The target is a STAS/SEC14 domain-containing protein from Sphingomonas, and the chain used here may be just one domain of it.

Its sequence is: MEGEHFDINTDAARNLLRVTMRGHWTLDTVEAYKKAVLSAVSGMLAAGCRRGDVLAFVDARDLSAQSQDAVADYKASMDRDGLLPRRLATLVSSALFKRQVERIAIPNQRLFSDEASALAWLTSPDSEN

The site is mostly helical. One stretch of the target presents E31, K34, K35, L38, S39, S42, G43, L45 and A46, running from charged side chains into a mixture of leucines and very small residues. G48, R50, R51, D81 and L83 complete the surface.

The binder is a helical minibinder of 92 residues, which starts as: SEERREREKKAIKEIEKLLEEGNKVMREALEEFERTGDLERYEERAREASALYYRMLAIAVEELSVPKLLGYIRRYERYQEKYRKRFEELRQ

Structure prediction before any mutation:
């Protein structure tokens, strides 16, 4: 599951959680991802981060269109549980980016088509939001 | 399975012990800081507590179901916020 469908890396000094999502996700993939994210966040907390200060970068350019609903359901559950990061930047394919911009539903999330723009927003001052 | 339930019960006992030990270290560190103002000593005690909390979270990640793991993360966060607020009050 990890390595094949997702990779998770952390940089606690920057409050940064980096995720790459790829391929077709099943319910088992979503369950494995939930545990992996909680493990990574637990490590960041132990290193001195506050959960509400976490900046999340998610590269979903290679995630199948079919898997988008499963990931959206996961994000909605995180929102209900008060577990969303301070900011979530999601990198999507150009075609999906155009469609998703018209249907943004998660207040802490912005969609991007390039990594540099996503990272710039994640680290920008709150006055620019 | 019965073996998995016994393993989880044992893990919860250790998790609770480590959480309480970490909390005790933090309470003592704050009480000492209030008396002395010794920031270096406070930071030393905070690092000691951090090691205990890290061990607690590591066991929780390995041994607990996602709902129980999430519960311990939330308890940990409530304690850390309480200690952070108290420390800020004392530094003012």
């Amino acid at each position: 599951m990890e390595g094949e469908h997702f990779d998770i890396n952390t940089d606690a000094a920057r409050n940064l959680l980096r995720v790459t999502m790829r391929g077709h996700w099943t319910l088992d993939t979503v369950e494995a991802y939930k545990k992996a994210v909680l493990s990574a966040v637990s490590g960041m907390l132990a290193a001195g981060c506050r959960r509400g200060d976490v900046l999340a970068f998610v590269d979903a350019r290679d995630l199948s269109a079919q898997s988008q609903d499963a990931v959206a359901d996961y994000k909605a559950s995180m929102d209900r549980d008060g577990l969303l990061p301070r900011r979530l930047a999601t990198l999507v394919s150009s075609a999906l980016f155009k469609r998703q911009v018209e249907r943004i539903a998660i207040p802490n999330q912005r969609l991007f088509s390039d990594e540099a723009s996503a990272l710039a927003w994640l680290t920008s001052p709150d006055s620019e939001n | 399975s019965e073996e998995r339930r016994e393993r989880e019960k044992k893990a919860i006992k250790e998790i609770e012990k480590l959480l309480e030990e970490g909390n005790k270290v933090m309470r003592e560190a704050l009480e000492e800081f209030e008396r002395t103002g010794d920031l270096e000593r406070y930071e030393e005690r905070a690092r000691e507590a951090s090691a205990l909390y890290y061990r607690m979270l590591a066991i929780a990640v390995e041994e607990l179901s996602v709902p129980k793991l999430l519960g311990y993360i939330r308890r940990y966060e409530r304690y850390q916020e309480k200690y952070r607020k108290r420390f800020e009050e004392l530094r003012q």

Both the structures and the binding outcomes that follow are computed predictions, with nothing measured in an assay. Each design is made from the best one so far, the parent, and compared with it. Replacements are always in the binder.

The first design carries I73->V, in helix 3. The starting binder cannot be placed reliably on the target, so we have no contacts to assign to its I73. The replacement is predicted to weaken binding. The valine version has no dependable placement either, so contacts cannot explain why removing a single carbon matters. The starting sequence remains the parent.

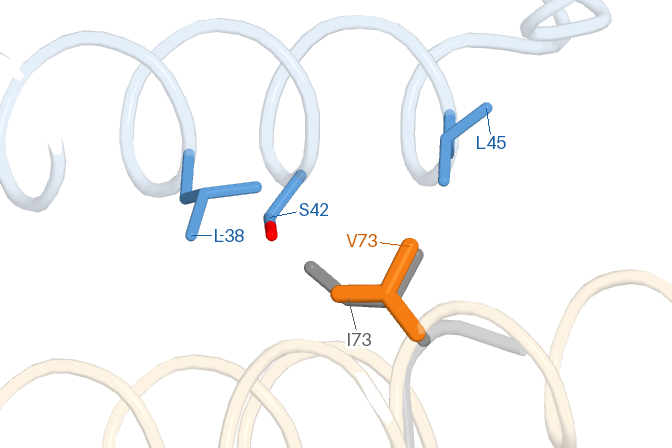
I73->V is shown with target L38, S42 and L45, with the old side chain in gray, the new one in orange and the target's residues in blue. Each close-up shows one of several predicted models, with close polar atoms joined by dashes; the text follows the consensus of the predictions, so the two can differ.

Next is V66->I, also in helix 3, where the old valine likewise has no contacts we can trust. V66->I probably improves binding, as the prediction shows a clear gain. The binder now takes up a definite position, with I66 lying against target K34, K35 and L38. Lysines have long hydrocarbon stems beneath their charges, and together with a leucine they can form a nonpolar ledge, which the extra carbon of isoleucine plausibly covers better. This design becomes the parent.

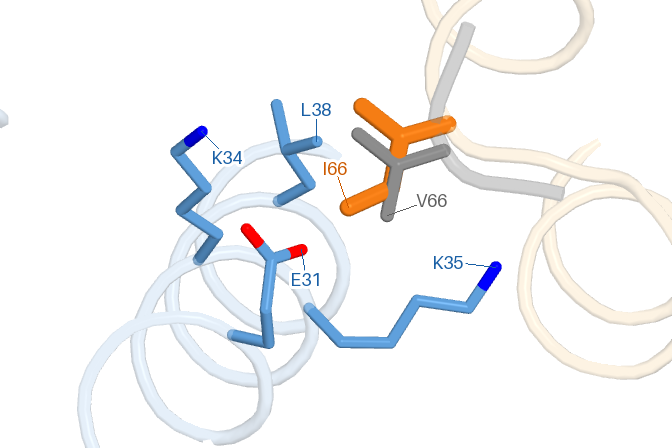
V66->I is shown beside target E31, K34, K35 and L38.

R74->N replaces a helix 3 arginine that hydrogen bonds to the backbone of target D81. Introducing it into the binder keeps the predicted affinity about where it was. The asparagine makes a hydrogen bond to target R51 instead, so one polar contact may simply be paying for the loss of another. The parent keeps R74.

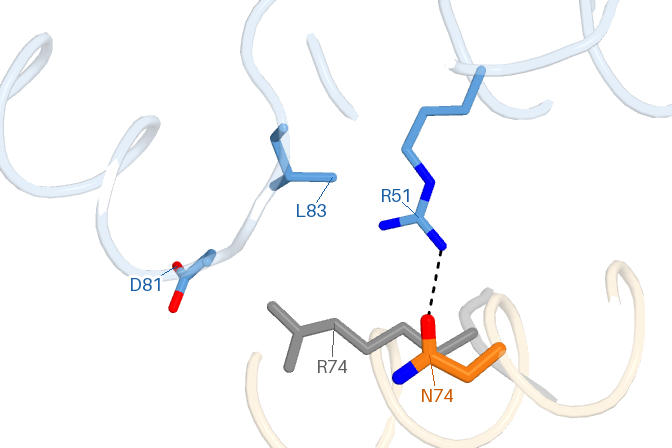
R74->N is shown with target R51, D81 and L83.

L70->Y changes a helix 3 leucine that rests against two target leucines, L38 and L83. Basically, it pushes predicted binding a long way downward. The binder no longer has a credible position, so the tyrosine's contacts cannot be read. My inference is that a rigid ring tipped with a hydroxyl is too large or too polar for a space among leucines. L70 stays.

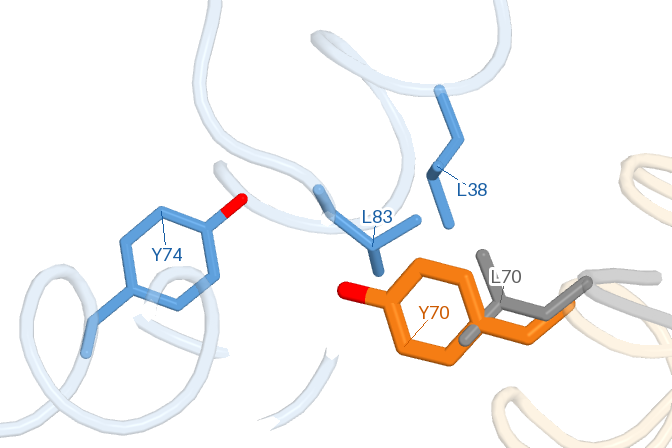
L70->Y is shown among target L38, Y74 and L83.

The next design pairs I66->E with R84->W, both in helix 3. In the parent, I66 contacts target K34, K35 and L38, while R84 lies against target R50 despite their like charges. Judged against the parent, this variant's modelled hold on the target is far looser. Its placement becomes uncertain, leaving no contacts to inspect. A glutamate near two lysines sounds attractive, but it would also put a charge against target L38 and give up nonpolar packing. The bulky tryptophan could be responsible too, and the pair does not separate them. Neither is kept.

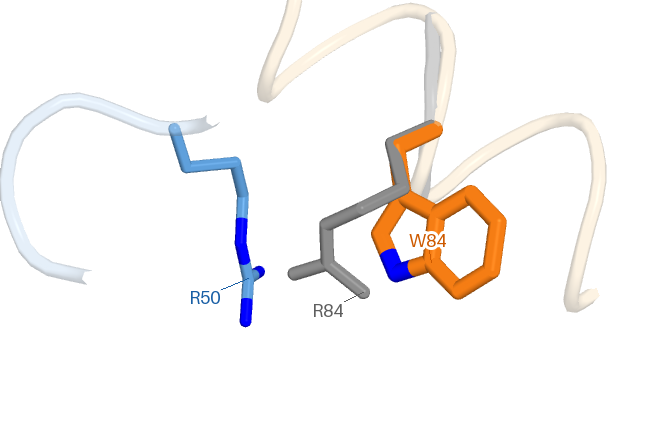
R84->W is shown near target R50, with the variant laid onto the earlier design's pose.

L70->Y now comes together with E77->D. The binder's L70 sits against target L38 and L83, and its E77, two turns along helix 3, lies alongside target R51 and forms a salt bridge with it. The pair greatly weakens predicted binding, and again no reliable complex emerges. Aspartate keeps the charge with a shorter reach, which might strain the salt bridge. But the tyrosine alone already produces a large loss, so we learn little about position 77. The parent is unchanged.

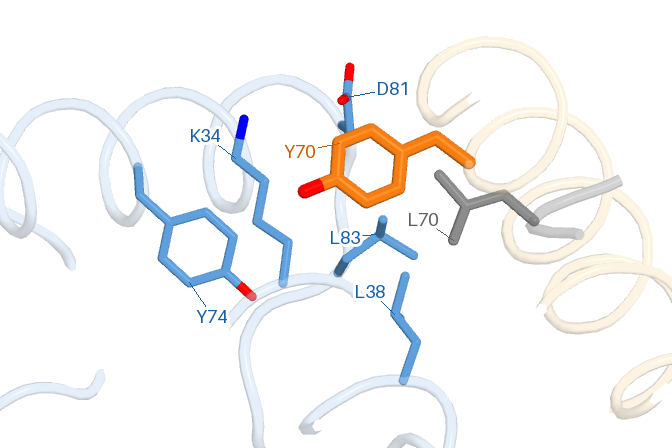
L70->Y is shown with target K34, L38, Y74, D81 and L83.

Y76->A replaces a helix 3 tyrosine that both leans on target L45 and hydrogen bonds to its backbone. This probably impairs binding, since the prediction is plainly poorer. The alanine version cannot be positioned with any assurance. A methyl group can supply neither the ring's broad surface nor the hydroxyl's hydrogen bond, and either loss could account for the result. The replacement is dropped.

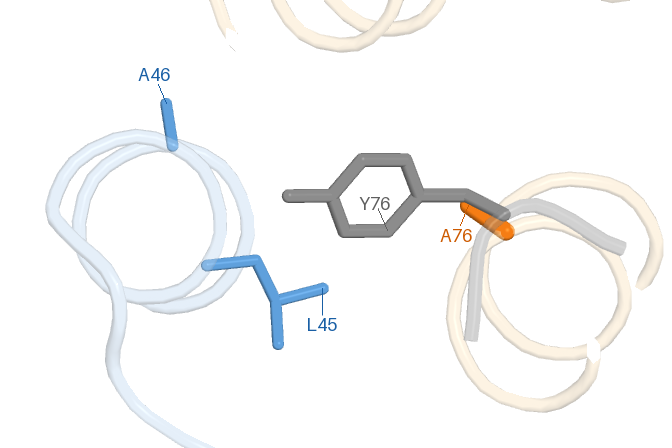
Y76->A is shown next to target L45 and A46.

Over in helix 2, L57->F changes a leucine that touches target S42. Introducing it into the binder raises the predicted affinity by a large margin. The phenylalanine touches that same serine, so a change of partners does not explain the gain. Small residues such as target S42, G43 and A46 tend to leave a shallow, open patch on a helix, and a flat aromatic ring may cover it more fully than a branched leucine does. This design, carrying I66 and F57, becomes the parent.

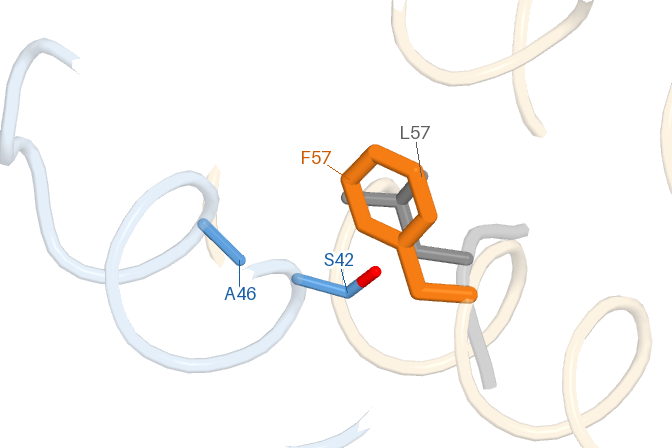
L57->F is shown with target S42 and A46.

F57->M is then combined with L64->Y. The binder's F57 lies on target S42, while L64, in the loop between helices 2 and 3, hydrogen bonds through its backbone to target K35. In essence, the two replacements push computed binding sharply downward. Methionine still reaches target S42, but the tyrosine has no lasting contact with the target, and the loop's hydrogen bond is gone. Losing the ring at 57 would fit the earlier advantage of phenylalanine over leucine, although a disturbed loop could also contribute. Both are discarded.

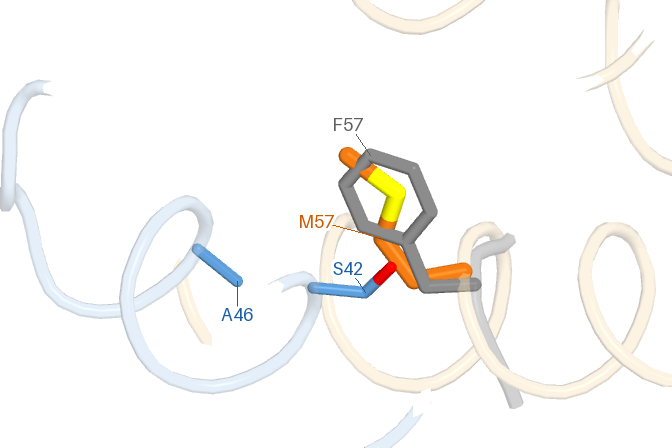
F57->M is shown beside target S42 and A46.

E81->Q alters a helix 3 glutamate that forms a salt bridge with target R50. Compared with the parent, the variant's predicted hold is looser. The glutamine makes no persistent contact with the target. Because the two side chains are nearly the same size, this is a fairly clean comparison, and it suggests that the negative charge is what engages the arginine. That charge may also ease the closeness of binder R84 to target R50. E81 stays.

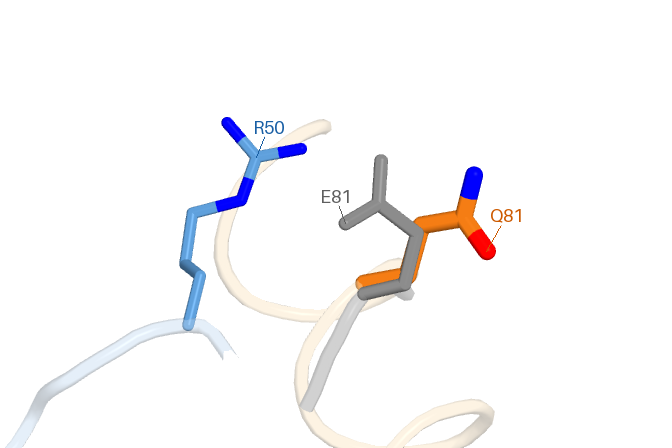
E81->Q is shown with target R50.

Another design brings L69->V and Y76->F into helix 3. The old L69 contacts target L38, and the old Y76 contacts target L45 and hydrogen bonds to its backbone. Together the replacements improve predicted binding. V69 still meets target L38, and F76 still meets target L45, though without the hydrogen bond. Contacts also shift elsewhere: binder Y53 gains target A46, binder V61 gains target L38 and binder I73 gains target L45, while binder L70 lets go of target L38.

It looks as though the two helices settle a little differently on the target, but I cannot credit either replacement alone. The hydroxyl at 76 is evidently dispensable in this setting, which suggests that alanine suffered there for want of the ring. Both replacements pass into the new parent.

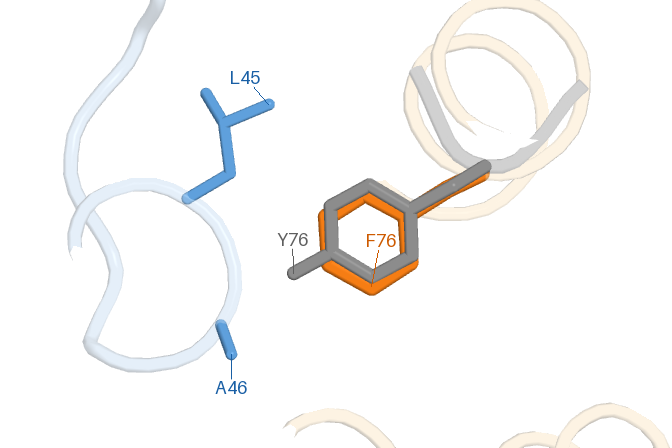
Y76->F is shown alongside target L45 and A46.

V69->I adds a carbon to the valine that now rests on target L38. Going by the prediction, it probably makes no difference to binding. The isoleucine reaches target K35 as well as L38. Binder Y54 picks up a hydrogen bond to the backbone of target G43 and a contact with target A47, while binder V61 loses target L38. These gains and losses may roughly cancel, and a longer list of contacts need not mean a better interface. The parent keeps V69.

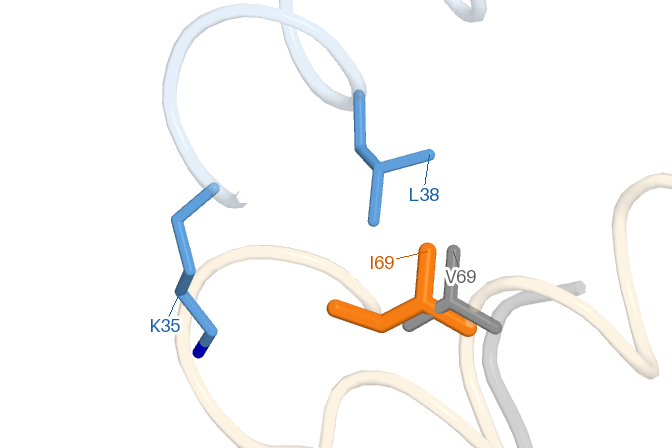
V69->I is shown with target K35 and L38.

The following design combines F57->M with I66->W. In the parent, F57 covers target S42, and I66 sits against target K34 and L38. Introducing the pair lowers the expected affinity severely, and the binder loses its well-defined position. Tryptophan may be too bulky for a ledge that suits isoleucine. However, both designs containing M57 fare badly and neither tests it alone, so the blame cannot be divided. Neither replacement is carried forward.

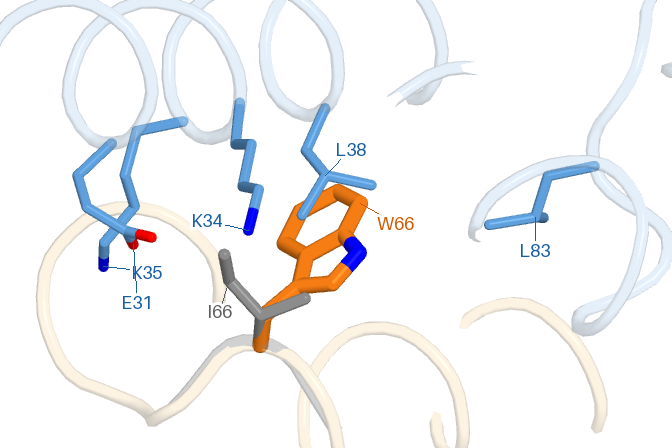
I66->W is shown with target E31, K34, K35, L38 and L83, with the variant laid onto the earlier design's pose.

L64->W changes the loop residue whose backbone hydrogen bonds to target K35. Basically, it moves predicted binding nowhere. The tryptophan only grazes target K35, and the hydrogen bond is no longer seen. This position seems to lie at the rim, where a large ring finds little to bury or collide with. That tolerance hints that F57->M was the costlier partner of L64->Y, though tyrosine need not behave like tryptophan. L64 is retained.

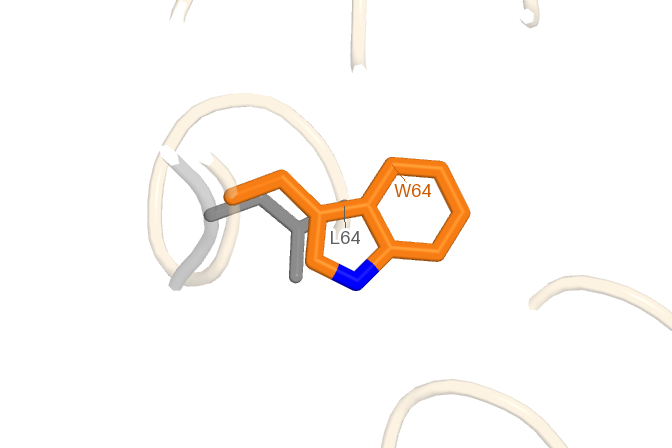
L64->W is shown with no target residue close enough to be drawn.

R74->Y puts a ring in place of the arginine that hydrogen bonds to the backbone of target D81. Judged against the parent, the variant's modelled hold is neither firmer nor looser. The tyrosine makes only glancing contact with target R51 and D81. Since asparagine also matched arginine here, the hydrogen bond to the target's backbone seems to contribute little, perhaps because water competes well for it. The parent stays as it is.

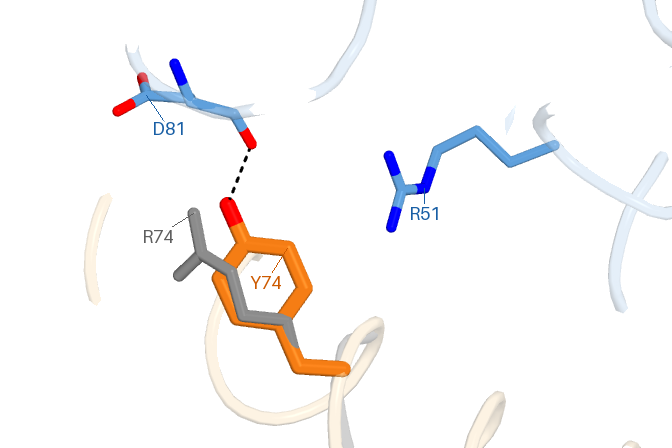
R74->Y is shown near target R51 and D81.

F87->L replaces a phenylalanine near the end of helix 3 that has no sustained contact with the target. It has no appreciable effect on predicted binding. The leucine does not engage the target either, so the position presumably lies outside the interface, where either nonpolar side chain will serve. The replacement is not taken up.

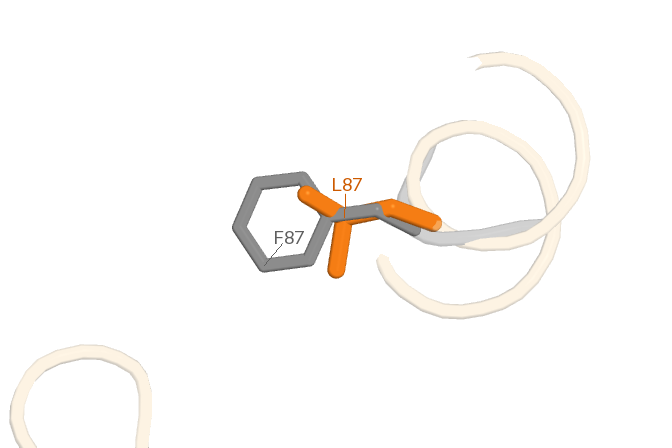
F87->L is shown on its own, as no target residue lies near enough to be drawn.

The best design overall is the one carrying L57->F, V66->I, L69->V and Y76->F. It is predicted to bind far better than the start, and its interface is modelled with confidence.

Its sequence is: SEERREREKKAIKEIEKLLEEGNKVMREALEEFERTGDLERYEERAREASALYYRMFAIAVEELSIPKVLGYIRRFERYQEKYRKRFEELRQ

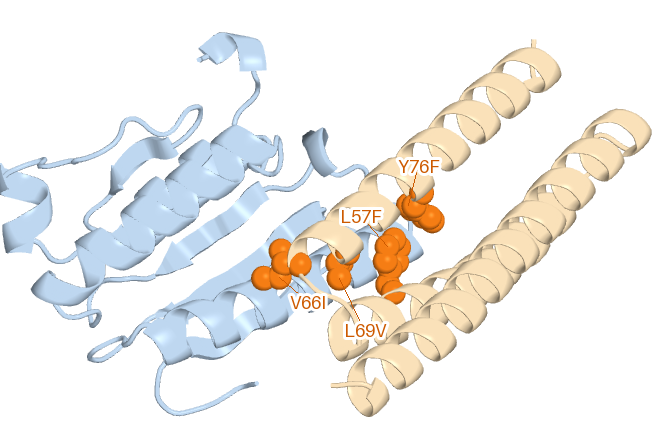
The whole final complex is shown with the target in pale blue, the binder in pale orange and the side chains that differ from the start as orange spheres.

What the predictions favor against this target is a closely fitted nonpolar face, built from two binder helices, with acidic residues at one end. On helix 2, they prefer phenylalanine at 57 over target S42, the largest gain from any single replacement. Around it, binder Y53 and Y54 cover target A46 and G43, and binder V61 meets target L38 and S39. Binder S50 hydrogen bonds to the backbone of target A46, and the backbones of binder V61 and L64 bond to target K35. Of these supporting positions, only 64 is varied.

On helix 3, the predictions favor medium-sized aliphatic side chains: isoleucine at 66 against target K34 and L38, valine or isoleucine at 69 against target L38, leucine at 70 against target D81 and L83, and isoleucine at 73 against target L45. Position 76 appears to want a ring on target L45, with no need for a hydroxyl. Binder E77 and E81 pair with target R51 and R50 respectively, and the evidence for keeping the charge is most direct at 81. Binder positions 64, 74 and 87 accept the single replacements tried without gaining from them.

The changes to avoid in the binder, on these predictions, are shrinking 66 or 73 to valine, cutting 76 back to alanine, putting tyrosine at 70 and neutralizing 81. Methionine at 57, tyrosine at 64, glutamate or tryptophan at 66, aspartate at 77 and tryptophan at 84 all deserve caution, but each appears only in a pair that fares badly, so its individual cost is unknown.